# Changing a minibinder against shikimate kinase

The target is shikimate kinase from Actinomycetes bacterium.

Target sequence: MSASSSLVLVGLMGAGKSSVAAELANKASLRHLDTDRMIEASTGASVADLFAAEGEEAFRSLEFVALKEALASKERVVISTGGGIVTHDDARLLLEEHAPVVFLDVSVPVALERIGENAHERPLLGEDPFFSLTVLDRHRRLFYERVADLTMNVDEKSVEEIADQILERVGSSS

Starting binder sequence: EVYKLSFNFEGYEKQARKFRDFLKKTLGIDTKDSDNIDFELDLDKLSEEQIDDFMEFFDRFMSFFAR

Here is the predicted structure of the unmutated complex.
Amino acid sequence: MSASSSLVLVGLMGAGKSSVAAELANKASLRHLDTDRMIEASTGASVADLFAAEGEEAFRSLEFVALKEALASKERVVISTGGGIVTHDDARLLLEEHAPVVFLDVSVPVALERIGENAHERPLLGEDPFFSLTVLDRHRRLFYERVADLTMNVDEKSVEEIADQILERVGSSS
Amino acid sequence: EVYKLSFNFEGYEKQARKFRDFLKKTLGIDTKDSDNIDFELDLDKLSEEQIDDFMEFFDRFMSFFAR
Repeated sequence: MSASSSLVLVGLMGAGKSSVAAELANKASLRHLDTDRMIEASTGASVADLFAAEGEEAFRSLEFVALKEALASKERVVISTGGGIVTHDDARLLLEEHAPVVFLDVSVPVALERIGENAHERPLLGEDPFFSLTVLDRHRRLFYERVADLTMNVDEKSVEEIADQILERVGSSS
Repeated sequence: EVYKLSFNFEGYEKQARKFRDFLKKTLGIDTKDSDNIDFELDLDKLSEEQIDDFMEFFDRFMSFFAR
């Protein structure tokens, strides 16, 4: 018996992973699983509090477990991930073996603008948030590219347009 | 290019210590023993290895606040 693979979205913060995943799920009549929400449900704590209390390494391990659980879903789902999941070696290997993984490729200026709209009361650290996002983008970009089966530029596109284009490339083949 | 960077770790003393230790040990940058860490980063004065180390550390550390 052949089954369609679940969709996984990766990309920098501000790329719209959760919004695009929700739109994909709605259009394809699939459930949307978000790794942050899965972690929060399993631990009873917010991801911000977990990061603060246990640190980056422990949080990435929780992300890896959440990804494995989402991929083990009996039904086909759309999975949105945190921007840093690709920095975890085992999570990256799991993503490299999975298809389809969609990289939502956002430019730093657009990412910063989108983050500011939704989190203007939680500014990025430092005097230069553009610098901070640029460092994250440069450090993570090769990881996103290595795990992706499809790269989708999201600059100047609506959530609906991005979801439609993804479905054209991946959903029609199932 | 010189970047003037400021990070406020009030309430996160362990994280502040890790950041100061990284700056001193890896980049040779001394900072005050404070939860508000100010420093200058001059990429022209760093080796490629130091820049790579900074980006990796910063990613891990920035994820603490920005995820």

Every structure and outcome here comes from computation, not from experiment.

## Trial 1: Y12F, D59A, M62L

In the starting binder, Tyr12 has no lasting target contact. Asp59 touches the target's Leu136, hydrogen-bonds to His139 and forms a salt bridge with Arg140, while the binder's Met62 lies against target Leu124 and Leu125.

The predicted effect is negative, and the starting design remains the incumbent. Phe12 stays unengaged, and Leu62 meets target Leu125, Ser132, Val135 and Leu136. Ala59 merely touches target His139, so the missing carboxylate is a likely cost.

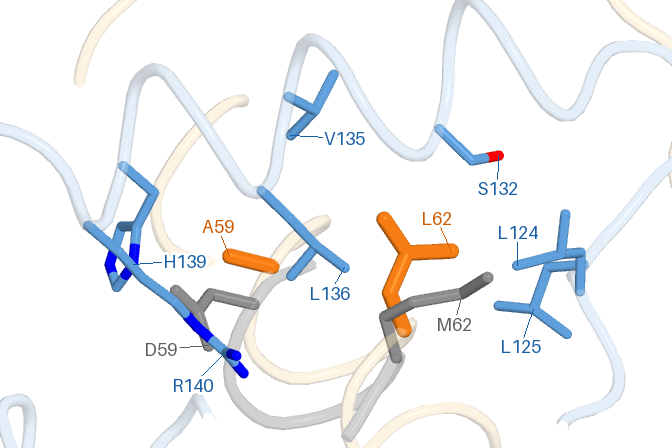
D59A and M62L near target Leu125, His139 and Arg140, with old side chains gray, new ones orange and target residues blue. Only one of the repeated predictions is pictured each time, with dashes for its possible hydrogen bonds; a bond that most other predictions lack is treated as absent in the text.

## Trial 2: S63G, F65Y, A66Y

The binder's Ser63 touches target Phe51 and hydrogen-bonds to target Arg60 and Arg140. Nearby in the binder's terminal loop, Phe65 has no steady partner and Ala66 touches target Met13.

The modelled interface improves, and all three changes carry forward. Gly63 only grazes target Arg60, but Tyr65 reaches target Leu124 and the Glu121 backbone. Tyr66 spreads across target Met13, Leu125, Leu133 and Leu136. Covering this hydrophobic patch may help, though no change is tested alone.

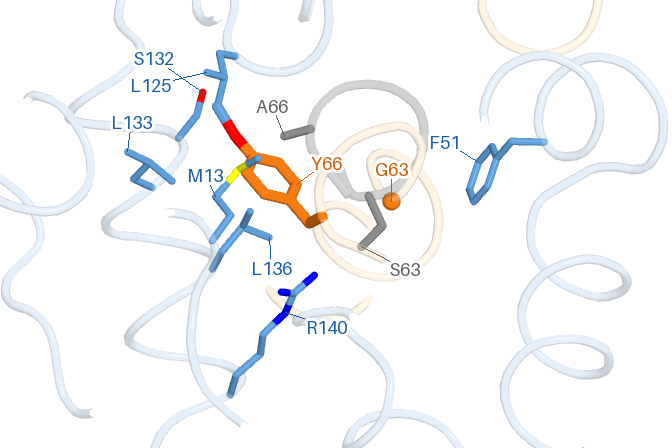
A66Y and S63G near target Met13, Phe51 and Leu136, with the old binder laid onto the new pose.

## Trial 3: D59Y, R60E, R67I

The binder's Asp59 pairs with target Arg140, and its Arg60 brushes target Glu56. Its Arg67 forms a salt bridge with target Asp36 and touches Val47 and Phe59.

A large predicted loss follows, and the incumbent stays. The variant has no reliable placement on the target. Removing two salt bridges while putting an acid near target Glu56 plausibly spoils the charge match.

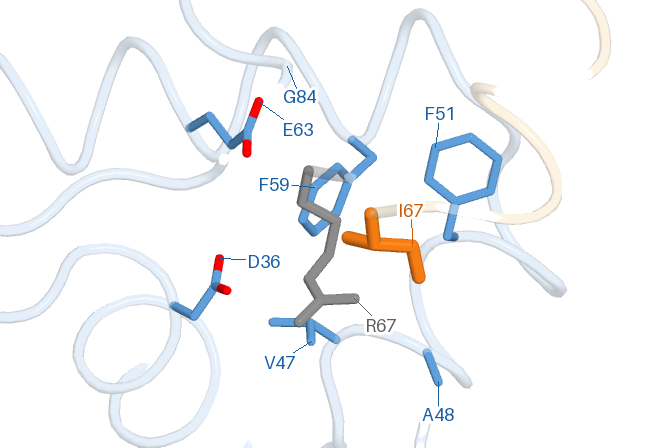
R67I beside target Asp36, Val47 and Phe59.

## Trial 4: M55I, F61N

Both positions lie in the binder's second helix. Met55 rests on target Val135 and His139, while Phe61 has no persistent contact.

The pair brings a predicted gain and joins the incumbent. Ile55 keeps those partners and adds target Arg138, Asn61 stays off the interface, and the binder's Gln15 gains a hydrogen bond to the target's Ala52 backbone. Branched isoleucine may fit this helix surface better, but Asn61 could contribute indirectly.

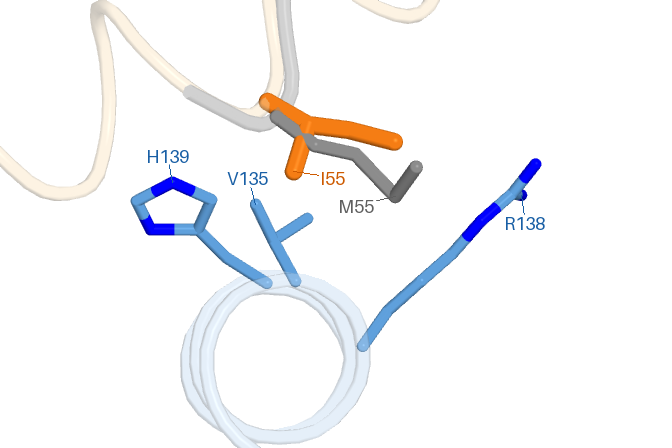
M55I against target Val135, Arg138 and His139.

## Trial 5: Y66F

The binder's Tyr66 now touches target Met13, Leu133 and Leu136, and hydrogen-bonds to Ser132 and the Leu125 backbone.

The predicted effect is neutral, so the incumbent keeps tyrosine. Phe66 loses the hydrogen bonds yet lies against target Met13, Leu125 and Leu136, suggesting that the ring matters more than its hydroxyl.

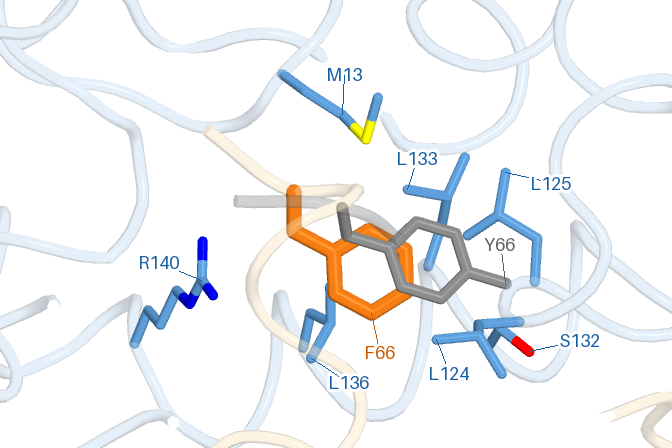
Y66F among target Met13, Leu125, Ser132 and Leu136.

## Trial 6: F7Y, R67Q

Phe7, on the binder's first strand, rests on target Leu125 and Gly126. The binder's Arg67 pairs with target Asp36, touches Val47 and bonds backbone to backbone with Gly83.

The modelled interface improves, and both changes are kept. Tyr7 retains its packing and adds a hydrogen bond to target Ser132. Gln67 gives up the salt bridge, touches target Gly82 and hydrogen-bonds to Glu63 and the Gly83 and Gly84 backbone. Either set of new polar contacts could account for the gain.

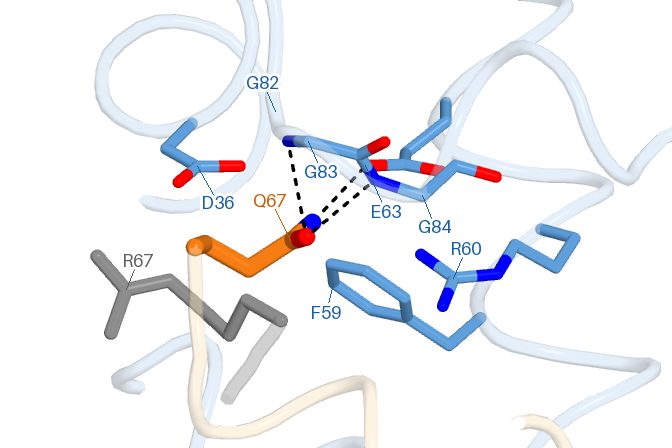
R67Q near target Asp36, Glu63 and Gly82 to Gly84.

## Trial 7: S6H, Q67F

The binder's Ser6 touches target Glu127 and shares a backbone hydrogen bond with it. The binder's Gln67 bonds to target Glu63, Gly83 and Gly84.

The predicted effect is strongly negative, leaving the incumbent in place. His6 preserves serine's contacts, whereas Phe67 only rests on target Gly82. A bulky nonpolar ring probably suits this polar site poorly, although His6 may share the blame.

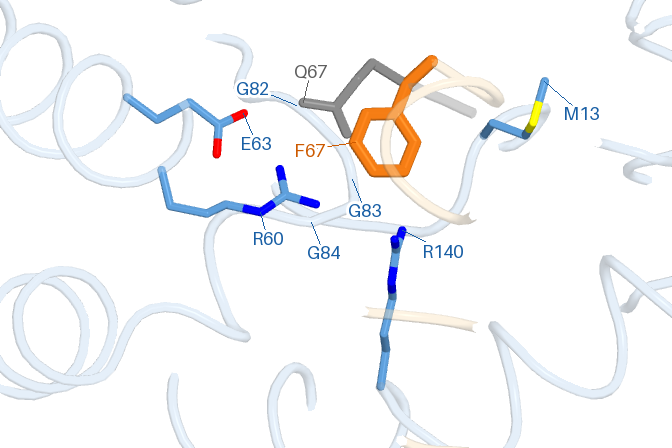
Q67F beside target Glu63 and Gly82 to Gly84.

## Trial 8: K14L

Lys14, in the binder's first helix, only brushes target Ala53.

The result is a predicted gain, and Leu14 enters the incumbent. It just grazes target Ala52 and Gly55, while the binder's Gln67 loses its bonds to target Glu63, Gly83 and Gly84. The contacts do not explain the improvement.

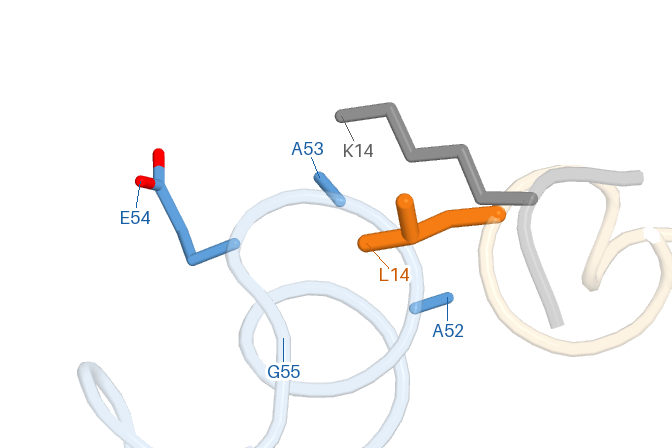
K14L near target Ala52, Ala53 and Gly55.

## Trial 9: Y3I, F9D, Y65K

The binder's Tyr3 lies against target Phe131, and its Phe9 and Tyr65 both touch target Leu124.

The modelled interface deteriorates sharply, and the changes are dropped. Ile3 scarcely reaches target Phe131, Asp9 loses contact, and Lys65 still touches target Leu124. These hydrophobic target residues probably prefer rings to smaller or charged neighbours.

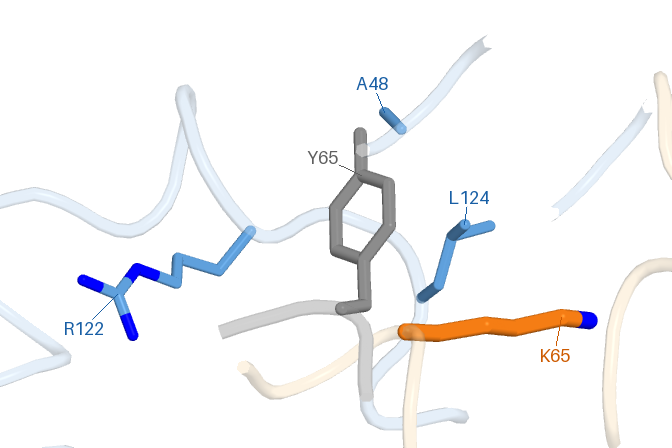
Y65K near target Ala48, Arg122 and Leu124.

## Trial 10: L14R, D35P, D59A

The binder's Leu14 skims target Ala52 and Gly55, its loop residue Asp35 has no steady partner, and its Asp59 bonds to target His139 and Arg140.

The incumbent stays, as the predicted loss is large. Arg14 hydrogen-bonds to the backbone of target Ala53 and Glu54, and Pro35 remains unengaged. Ala59 touches target His139 and bonds to Arg140 through its backbone, but that salt bridge is gone, as is the one between binder Arg60 and target Glu56. Lost charge pairing is a likely cause, though proline could also strain the binder.

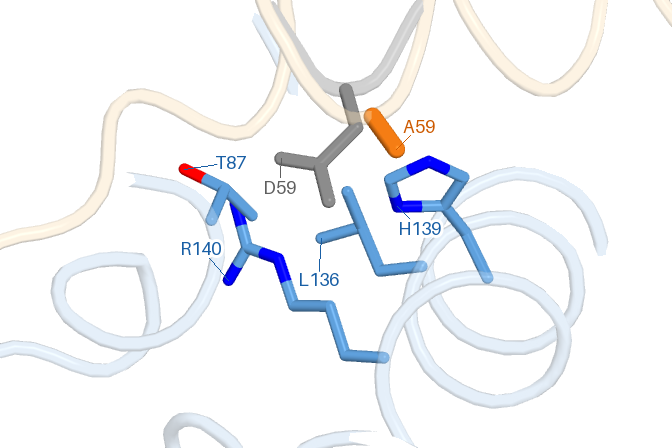
D59A beside target Leu136, His139 and Arg140.

## Trial 11: G63R

The binder's Gly63 hydrogen-bonds through its backbone to target Arg140.

This single change has a strongly negative predicted effect and is discarded. Arg63 bonds to target Thr87 and the Gly84 backbone, but sits close to target Arg60. Repulsion between like charges, perhaps with crowding, appears to outweigh the new bonds.

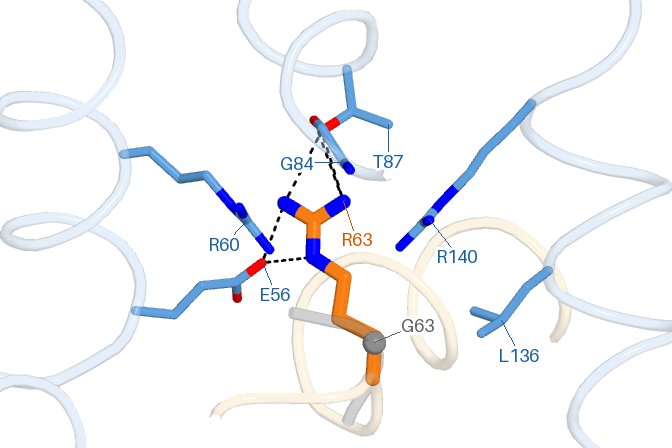
G63R among target Arg60, Gly84, Thr87 and Arg140.

## Trial 12: F54Y, Y65F

Phe54, in the binder's second helix, contacts target Phe131, and the binder's Tyr65 touches target Leu124.

The modelled interface deteriorates, so the incumbent is unchanged. Phe65 keeps target Leu124 and adds Phe51, while Tyr54 leaves target Phe131 for Val135. Losing that aromatic pairing may be the cost, but the two changes cannot be separated.

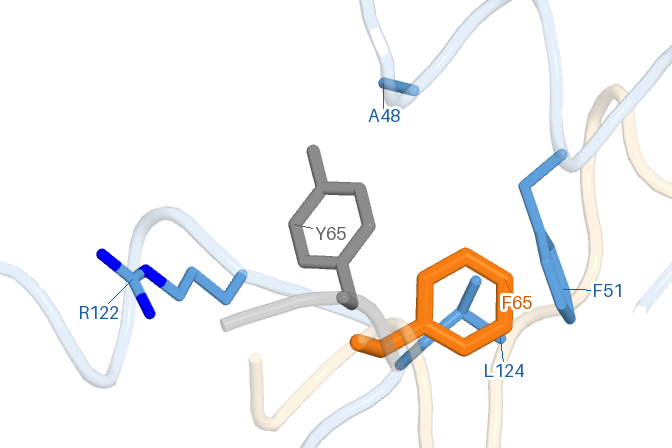
Y65F near target Phe51 and Leu124.

## Trial 13: L5F, Y12R, D59P

The binder's Leu5 touches target Phe131, its Tyr12 now contacts target Ala52 and Leu124, and its Asp59 engages target His139 and Arg140.

The outcome is a large predicted loss, and none is adopted. No trustworthy binding arrangement emerges. Proline removes the carboxylate and probably distorts the binder's second helix, while added bulk at position 5 or charge at 12 may also hurt.

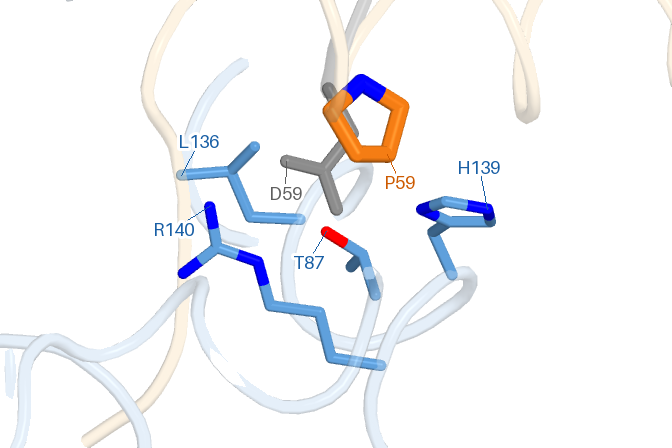
D59P near target His139 and Arg140, with the variant laid onto the earlier design's pose.

## Trial 14: Y7F, Q67R

These changes restore two starting residues. The binder's Tyr7 lies along target Leu124 to Gly126 and hydrogen-bonds to Ser132. Its Gln67 touches target Gly82 and bonds through its backbone to Lys17.

The modelled interface deteriorates greatly, and the incumbent holds. Phe7 loses target Ser132 and Leu124, while Arg67 regains the salt bridge with target Asp36. That bridge is apparently not enough, which supports the tyrosine and glutamine pair without showing which matters more.

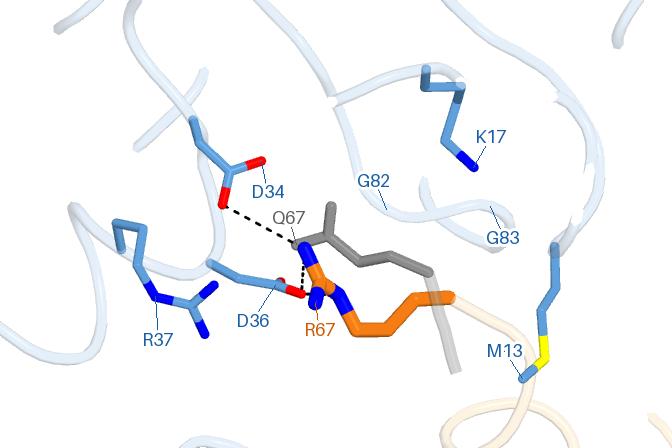
Q67R near target Lys17, Asp36 and Gly83.

## Trial 15: L5N, F58V

The binder's Leu5 rests on target Phe131, and its Phe58 covers target Ser132, Val135 and Leu136.

The predicted effect is strongly negative, and both changes are dropped. The variant cannot be placed with confidence. Making one side chain polar and shrinking the other likely weakens the hydrophobic packing against this target helix.

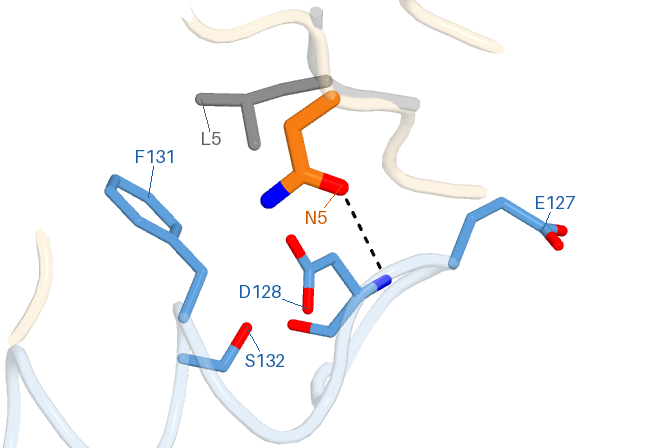
L5N near target Glu127 and Phe131.

## The final design

The best design carries F7Y, K14L, M55I, F61N, S63G, F65Y, A66Y and R67Q. Its interface is confidently modelled and predicted to be far better than the starting one.

Final binder sequence: EVYKLSYNFEGYELQARKFRDFLKKTLGIDTKDSDNIDFELDLDKLSEEQIDDFIEFFDRNMGFYYQ

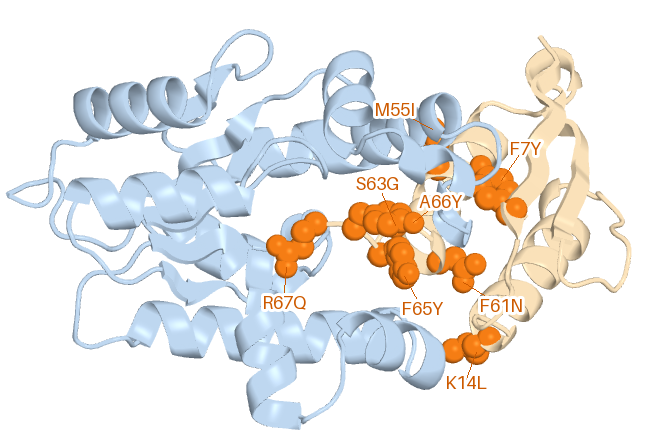
The final complex, with the target pale blue, the binder pale orange and side chains that differ from the start as orange spheres.

## What this target wants

The predictions favor broad hydrophobic coverage. The binder's Tyr3, Leu5 and Phe54 meet target Phe131, its Ile55 and Phe58 cover target Val135, and its Phe9 and Tyr65 meet target Leu124. Binder position 66 takes either tyrosine or phenylalanine against target Met13 and Leu125.

Among polar contacts, they favor binder Asp59 facing target His139 and Arg140, since every variant replacing it fares worse, though always alongside other changes. Binder Tyr7, bonded to target Ser132, and Gln67, beside target Gly82, are favored as a pair. Glycine suits binder position 63, and leucine is preferred at 14 for unclear reasons.

The predictions argue most directly against arginine at binder position 63, next to target Arg60. Combined changes also warn against nonpolar side chains at 67, proline in the second helix, and small or polar replacements along the hydrophobic face.